# A nanobody against a rhodanese domain

The target is a rhodanese domain-containing protein from the Closterium peracerosum-strigosum-littorale complex: MASFATVPPSEAKTLLEASHTFLDVRTEEEFAKSHVAGAVNVAVMTGDPHKGASEKRSDFLDIVKSKFKPDTPLVVSCGAGRRAAVAATDLVEAGFTKVVSLEGGLKAWKGEGYALVE

The starting binder is a 121-residue nanobody: QVQLQESGGGLVQAGGSLRLSCAASGRTDSIGIMGWFRQAPGTEREFVAAILWSIGLPYYADSVKGRFTISIDKAKNTVYLQMNSLKPEDTAVYYCAALVRLSRRRSERYWGQGTQVTVSS

Predicted starting complex, target first:
Amino acid sequence: MASFATVPPSEAKTLLEASHTFLDVRTEEEFAKSHVAGAVNVAVMTGDPHKGASEKRSDFLDIVKSKFKPDTPLVVSCGAGRRAAVAATDLVEAGFTKVVSLEGGLKAWKGEGYALVE
Amino acid sequence: QVQLQESGGGLVQAGGSLRLSCAASGRTDSIGIMGWFRQAPGTEREFVAAILWSIGLPYYADSVKGRFTISIDKAKNTVYLQMNSLKPEDTAVYYCAALVRLSRRRSERYWGQGTQVTVSS
């Protein structure tokens, strides 16, 4: 069974230093307001689940596969960690082999004082 | 607290191999990542390789991919760096690093004292 690890912000920061790509699975609107520098945005849900009805996007995997090879090292993140877990699960089931999820999402990242850009 | 003890550094001819070891002791039950950094004189410490402790997932700097292999022995709390096809530009002090989880959100980084690797032509 395919699996992924969940890592705290300090480990995610170290993995970014190791040439990981930060995959931000929040909405385009959330991403535009602030994000980790160099992150790639591919929304996994049609909207923020905390702000209303939202569904998993049927094209999520197609978009990610168009951007990354299955062995591309990815740190998957969202606002608080839930969407990232959904996305990471889909990615490992689709054959991605180097996937980790950011514990606590960008909320935890910001809480550790790590930088965000607009 | 975690203490890191590196070994395996030394002088080697270009094209040769070395194996670095780093044994962790103390509070080792919450290790998240172990890895290696290096620093040549007049430069910043740069990433070489890391391994995610829970599932053994390795990561490498582009400059060492295909030549270096990182591995772990969880029973000994030890990380290894097998360095093959060494080049003069690999000359540096190599530092073991460990990220140890203090909580769900916070880790603390520990460093070894460093071991010198010198690659002569």
């Amino acid at each position: 069974m395919a699996s992924f690890a969940t890592v705290p912000p300090s480990e995610a920061k170290t993995l970014l230093e190791a040439s990981h790509t930060f995959l931000d699975v929040r909405t385009e609107e959330e991403f535009a307001k602030s994000h980790v520098a160099g992150a790639v945005n591919v929304a996994v849900m049609t909207g923020d689940p905390h702000k209303g009805a939202s569904e998993k996007r049927s094209d999520f995997l197609d978009i990610v596969k168009s951007k990354f090879k299955p062995d591309t090292p990815l740190v998957v993140s969202c606002g608080a960690g839930r969407r990232a877990a959904v996305a990471a699960t889909d990615l490992v089931e689709a054959g991605f082999t180097k996937v980790v999820s950011l514990e606590g999402g960008l909320k935890a990242w910001k809480g550790e004082g790590y930088a965000l850009v607009e | 607290q975690v203490q890191l003890q590196e070994s395996g550094g030394g002088l080697v001819q270009a094209g040769g191999s070395l194996r670095l070891s780093c044994a962790a002791s103390g509070r080792t039950d919450s290790i998240g990542i172990m890895g290696w950094f290096r620093q040549a004189p007049g430069t910043e410490r740069e990433f070489v390789a890391a391994i995610l402790w829970s599932i053994g997932l390795p990561y490498y700097a582009d400059s060492v991919k295909g030549r270096f292999t990182i591995s772990i022995d969880k029973a000994k709390n030890t990380v290894y760096l097998q360095m093959n096809s060494l080049k003069p530009e690999d000359t540096a002090v190599y530092y073991c690093a460990a990220l140890v989880r203090l909580s769900r959100r916070r880790s603390e980084r520990y460093w070894g004292q460093g071991t010198q690797v010198t690659v002569s032509s």

The site spans the target's helix from Pro9 to Ala18, the strand and loops beside it, and a stretch from Thr97 to Glu112. Residues are numbered sequentially along each chain, without an antibody numbering scheme. None of these binders has been made or assayed, so all structures and binding effects are predictions.

## The target's first helix and its surroundings

What happens when I33T in CDR1 is paired with R104S in CDR3? Predicted affinity decreases. The binder's Ile33 originally rests against target Glu11 and Leu15, while its Arg104 forms a salt bridge with target Glu103. The variant has no reliable pose, and either substitution could be responsible.

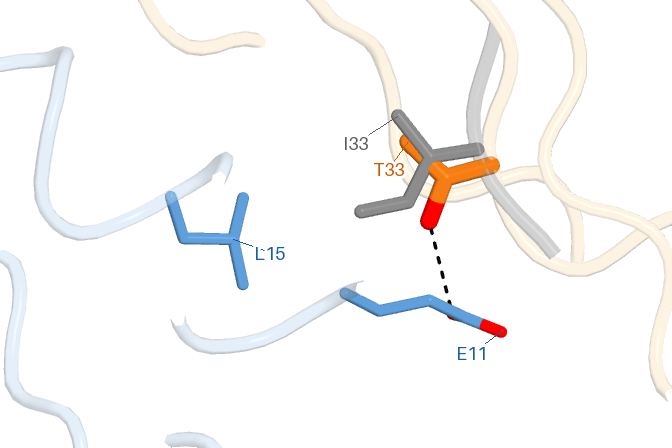
I33T near target Glu11 and Leu15, with the old side chain gray, the new one orange and target residues blue. In every panel, a dashed line is a polar contact in that particular model; the text counts only contacts that most of the models share.

How does Y59R in CDR2 fare? Predicted binding is reduced. The binder's Tyr59 lies against target Leu15, His20 and Pro73 and hydrogen-bonds to His20. A long, charged side chain may suit this partly nonpolar patch poorly, though its placement is uncertain.

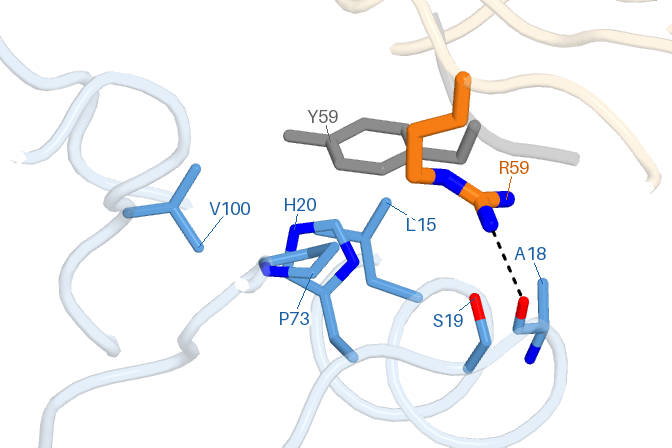
Y59R with target Leu15, Ser19, His20 and Pro73.

What does L99K do in CDR3? It lowers predicted affinity. The binder's Leu99 sits against target Glu11 and Thr14. Lysine could in principle pair with the glutamate, but no dependable pose emerges, so a nearby opposite charge seems insufficient.

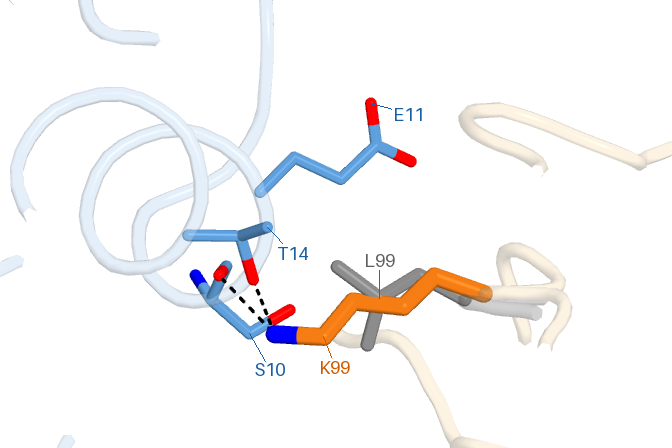
L99K beside target Ser10, Glu11 and Thr14.

And R101W, in the same loop? Predicted binding is reduced. The binder's Arg101 contacts target Pro8 and makes a salt bridge with Glu11. Tryptophan cannot supply that charge, a plausible cause, although the variant's pose is unresolved.

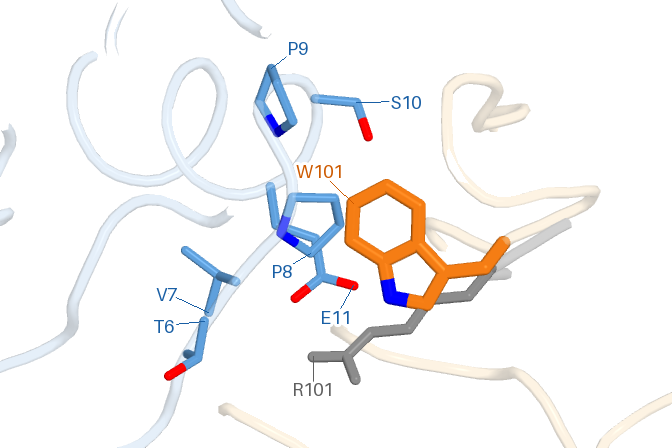
R101W laid onto the earlier design's pose, near target Pro8 and Glu11.

What follows from R109Y, late in CDR3? Predicted affinity decreases. The binder's Arg109 hydrogen-bonds to target Thr14 and pairs with Glu17. Tyrosine gives up the charge, but without a trustworthy pose the cause remains uncertain.

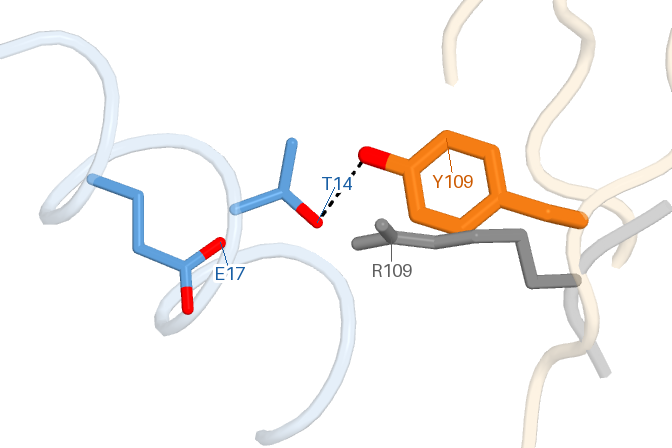
R109Y with target Thr14 and Glu17.

How does Y59S compare with the starting design? Predicted binding is improved, making this the best design so far. Serine trades the tyrosine's contacts for a hydrogen bond to target Ser19. Elsewhere, binder Leu52 leaves target Ala5, and binder Arg109 loses its salt bridge. The gain despite these losses suggests that a small polar residue sits more comfortably here.

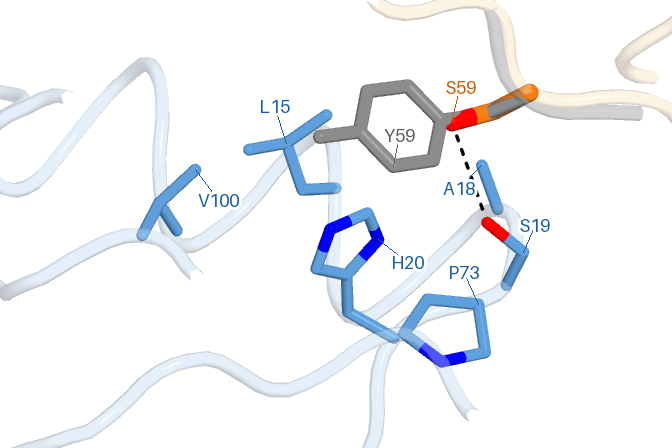
Y59S among target Leu15, Ser19, His20 and Pro73.

## Along CDR3

Does R106K make a difference? Predicted binding is essentially unchanged, and the substitution is not kept. The binder's Arg106 only grazes target Pro8 and Glu112, whereas lysine forms a salt bridge with Glu112. An added ion pair evidently need not bring a benefit.

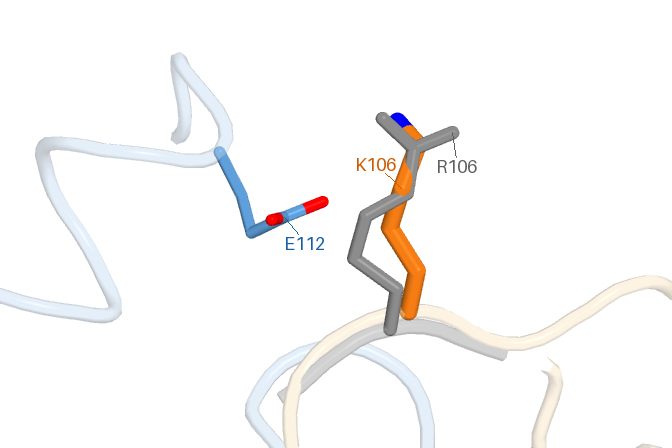
R106K next to target Glu112.

What comes of R101L? Predicted affinity decreases sharply. Leucine cannot reproduce the arginine's salt bridge to target Glu11, and the complex has no convincing pose. Together with the tryptophan result, this suggests that nonpolar bulk cannot replace the charge at binder position 101.

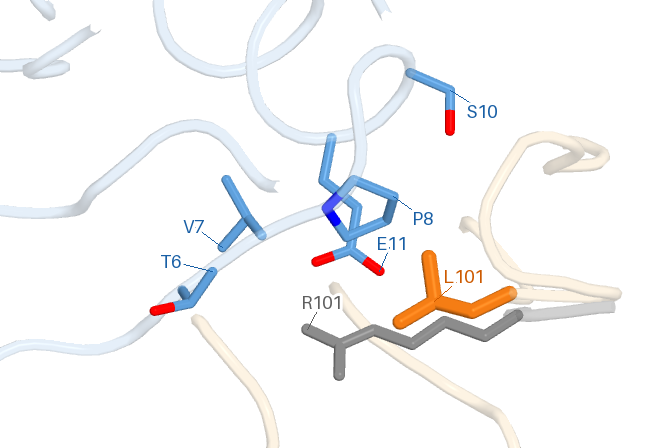
R101L laid onto the earlier design's pose, near target Pro8 and Glu11.

How do R104I and R105K fare together? They reduce predicted binding. The binder's Ile104 makes no lasting contact, where arginine both touched and paired with target Glu103. Its Lys105 merely brushes target Glu112, where arginine rested on Ala108. Both positions lose contact, so neither can be singled out.

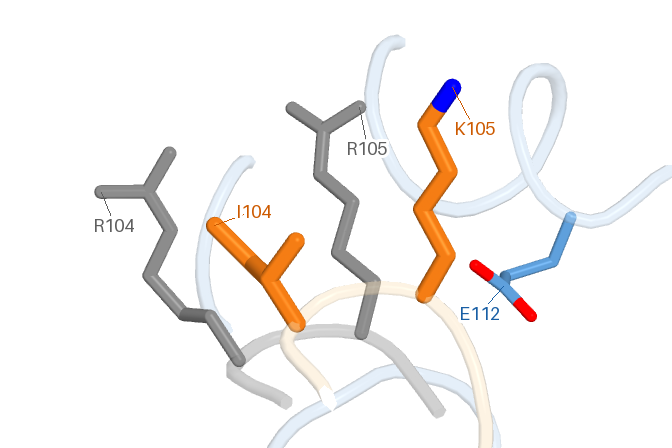
R105K and R104I near target Glu112, with the old binder laid onto the new pose.

What is the effect of L99T? Predicted affinity drops. The binder's leucine presses against target Glu11, while the shorter threonine scarcely reaches Ser10, Glu11 and Thr14. Binder Arg109 regains its bridge to target Glu17, but binder Ser59 loses its bond to Ser19. Position 99 probably needs more reach.

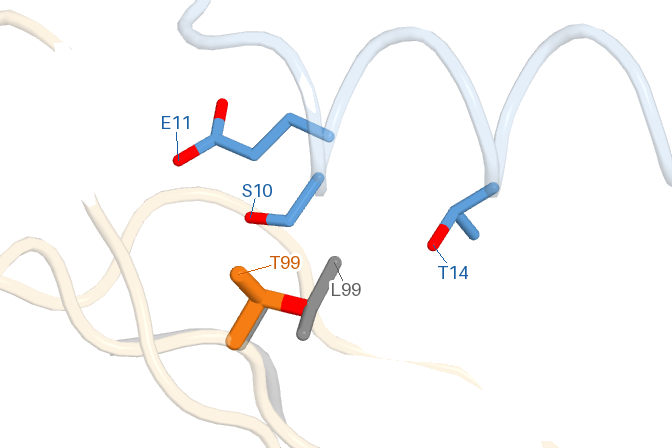
L99T facing target Ser10, Glu11 and Thr14.

What does R105Y bring? Predicted affinity increases, and the substitution is carried forward. Where the binder's arginine rested only on target Ala108, tyrosine lies against Pro9, Glu103, Gly104, Ala108 and Glu112. Its broad ring appears to fit this surface between the helices better.

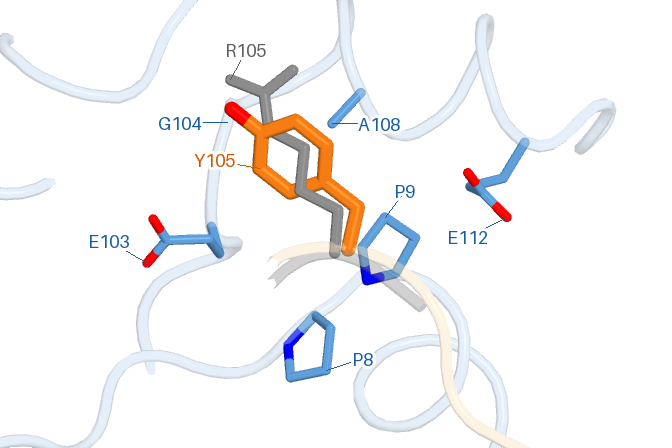
R105Y among target Pro9, Glu103, Gly104, Ala108 and Glu112.

## Across CDR2 and CDR3

What happens with L52V and L99M in one round? Predicted binding is improved, and both join the best design so far. Binder position 52 shifts its contact from target Val7 to Leu15, and Met99 extends the leucine's contact with target Glu11 to Ser10 and Thr14.

Binder Ile55 also picks up target Phe4, while binder Ser107 exchanges its hydrogen bond to Ser10 for a backbone one and adds a bond to Glu11. Methionine's flexible length may help it follow the helix, but the credit cannot be divided.

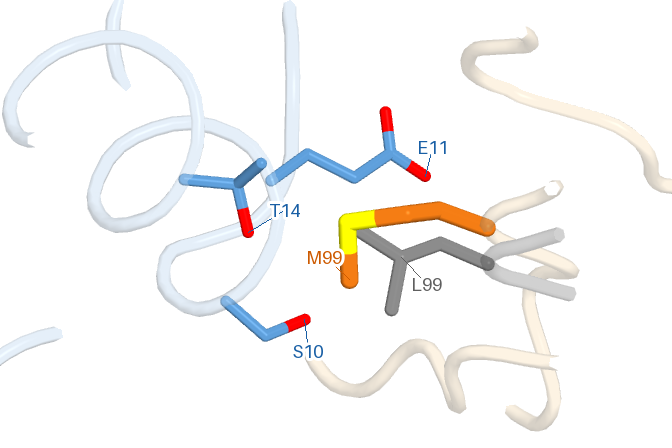
L99M against target Ser10, Glu11 and Thr14.

How does the pairing of L57S and S103T turn out? Predicted affinity rises, and both are kept. The binder's Leu57 leaned on target Lys98, whereas serine only skims Thr97 and Lys98. Binder position 103 has no stable contact before or after.

Binder Pro58 gains a backbone hydrogen bond to target Lys98, while binder Val52 and Tyr105 slip off Leu15 and Gly104, respectively. The smaller residue at 57 may let the backbone approach, though neither substitution is tried alone.

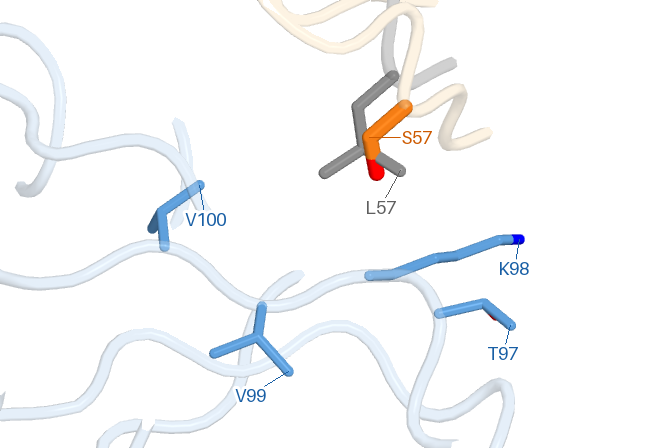
L57S near target Thr97 and Lys98.

What about R104S together with R109Y? Predicted binding is greatly reduced. The binder's Ser104 loses the salt bridge to target Glu103 and only grazes that residue and Pro8. Binder Tyr109 preserves the hydrogen bond to target Thr14, and binder Val52 regains Leu15. The lost bridge is a likely cause, but R109Y also lowered predicted affinity by itself.

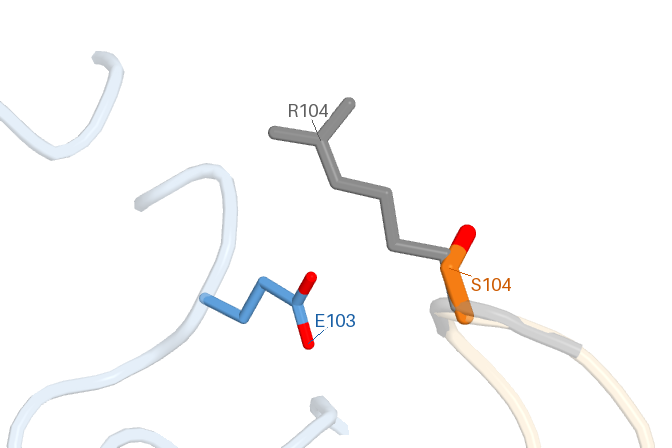
R104S beside target Glu103.

And if R104S is combined with P58I? Predicted affinity falls steeply. The bridge to target Glu103 again disappears. Binder Ile58 retains the backbone bond to target Lys98 but not the proline's packing, and binder Tyr105 loses Glu112. Every variant lacking Arg104 has fared worse, which points to its importance, although each carries a second substitution.

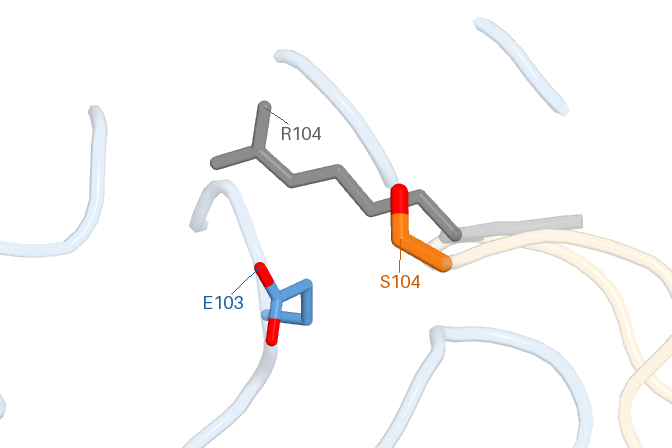
R104S, from the variant that also carries P58I, with target Glu103.

What do the reversions S59Y and M99L do? They bring a large decrease in predicted affinity. The binder's Tyr59 touches target Leu15, His20, Pro73 and Lys98 but lacks the serine's hydrogen bond to Ser19. Its Leu99 keeps target Glu11 and Thr14 but loses Ser10. The effects are not separable, though the result agrees with the earlier preference for serine at 59.

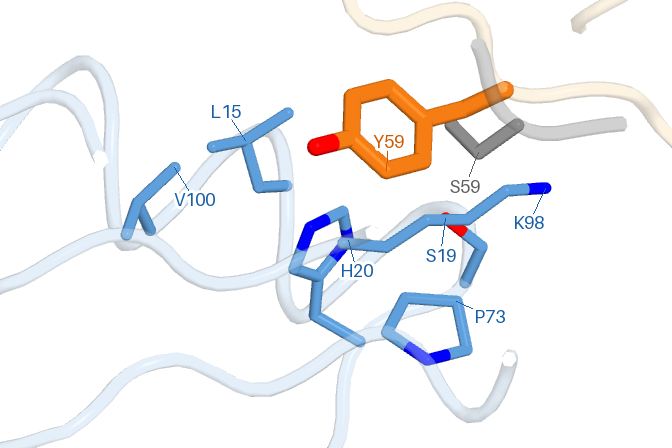
S59Y with target Leu15, Ser19, His20, Pro73 and Lys98.

How does Y105M compare? Predicted binding stays about level, and tyrosine is retained. The binder's methionine keeps contact with target Glu103 but gives up Pro9, Ala108 and Glu112. The contacts do not explain why this costs so little, but a ring seems not to be essential.

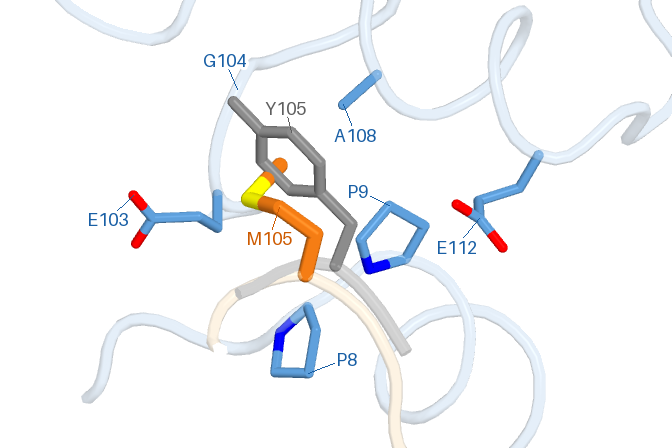
Y105M near target Pro9, Glu103, Ala108 and Glu112.

What results from V52T? Predicted binding is much reduced. The binder's Val52 lightly touches target Ala5, Leu15 and Val100, and threonine grazes only Val100. Binder Tyr105 regains target Gly104, but binder Pro58 loses its backbone bond to Lys98. Since the two side chains are similar in size, the likely problem is a hydroxyl in nonpolar surroundings.

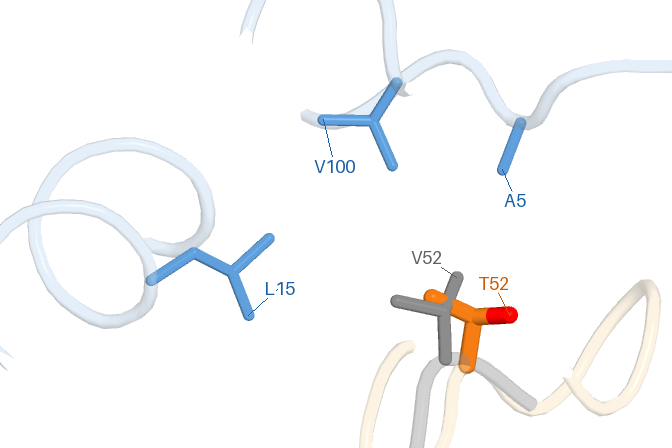
V52T with target Ala5, Leu15 and Val100.

## What the target wants

The best design overall carries L52V, L57S, Y59S, L99M, S103T and R105Y. Its modelled interface is confident, and its predicted binding is far better than at the start.

Its sequence is: QVQLQESGGGLVQAGGSLRLSCAASGRTDSIGIMGWFRQAPGTEREFVAAIVWSIGSPSYADSVKGRFTISIDKAKNTVYLQMNSLKPEDTAVYYCAAMVRLTRYRSERYWGQGTQVTVSS

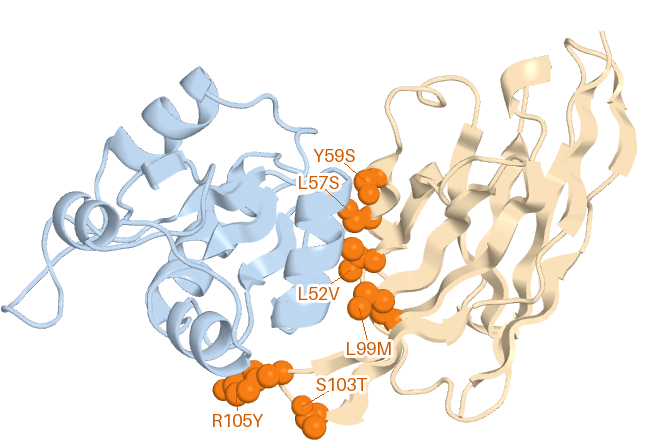
The final complex, with the target pale blue, the binder pale orange and side chains that differ from the start as orange spheres.

In the binder's CDR3, the predictions favor arginines at 101 and 104, paired with target Glu11 and Glu103. They favor a long, uncharged residue such as methionine at 99 along the first helix, and tyrosine or methionine at 105. Arginine is preferred to tyrosine at 109, by target Thr14, while either arginine or lysine serves at 106, by Glu112.

In CDR2, they favor a nonpolar residue at 52 and a small polar one at 59 that can bond to target Ser19. The favored design also has serine at 57 and a backbone bond from Pro58 to target Lys98. Further packing comes from binder Ile33, Phe47 and Ile55, on target Leu15, Ala18 and Phe4 respectively, though none is varied alone.

The predictions argue against removing the charge at binder positions 101 or 104, placing lysine or threonine at 99, putting tyrosine or arginine at 59, and introducing a hydroxyl at 52.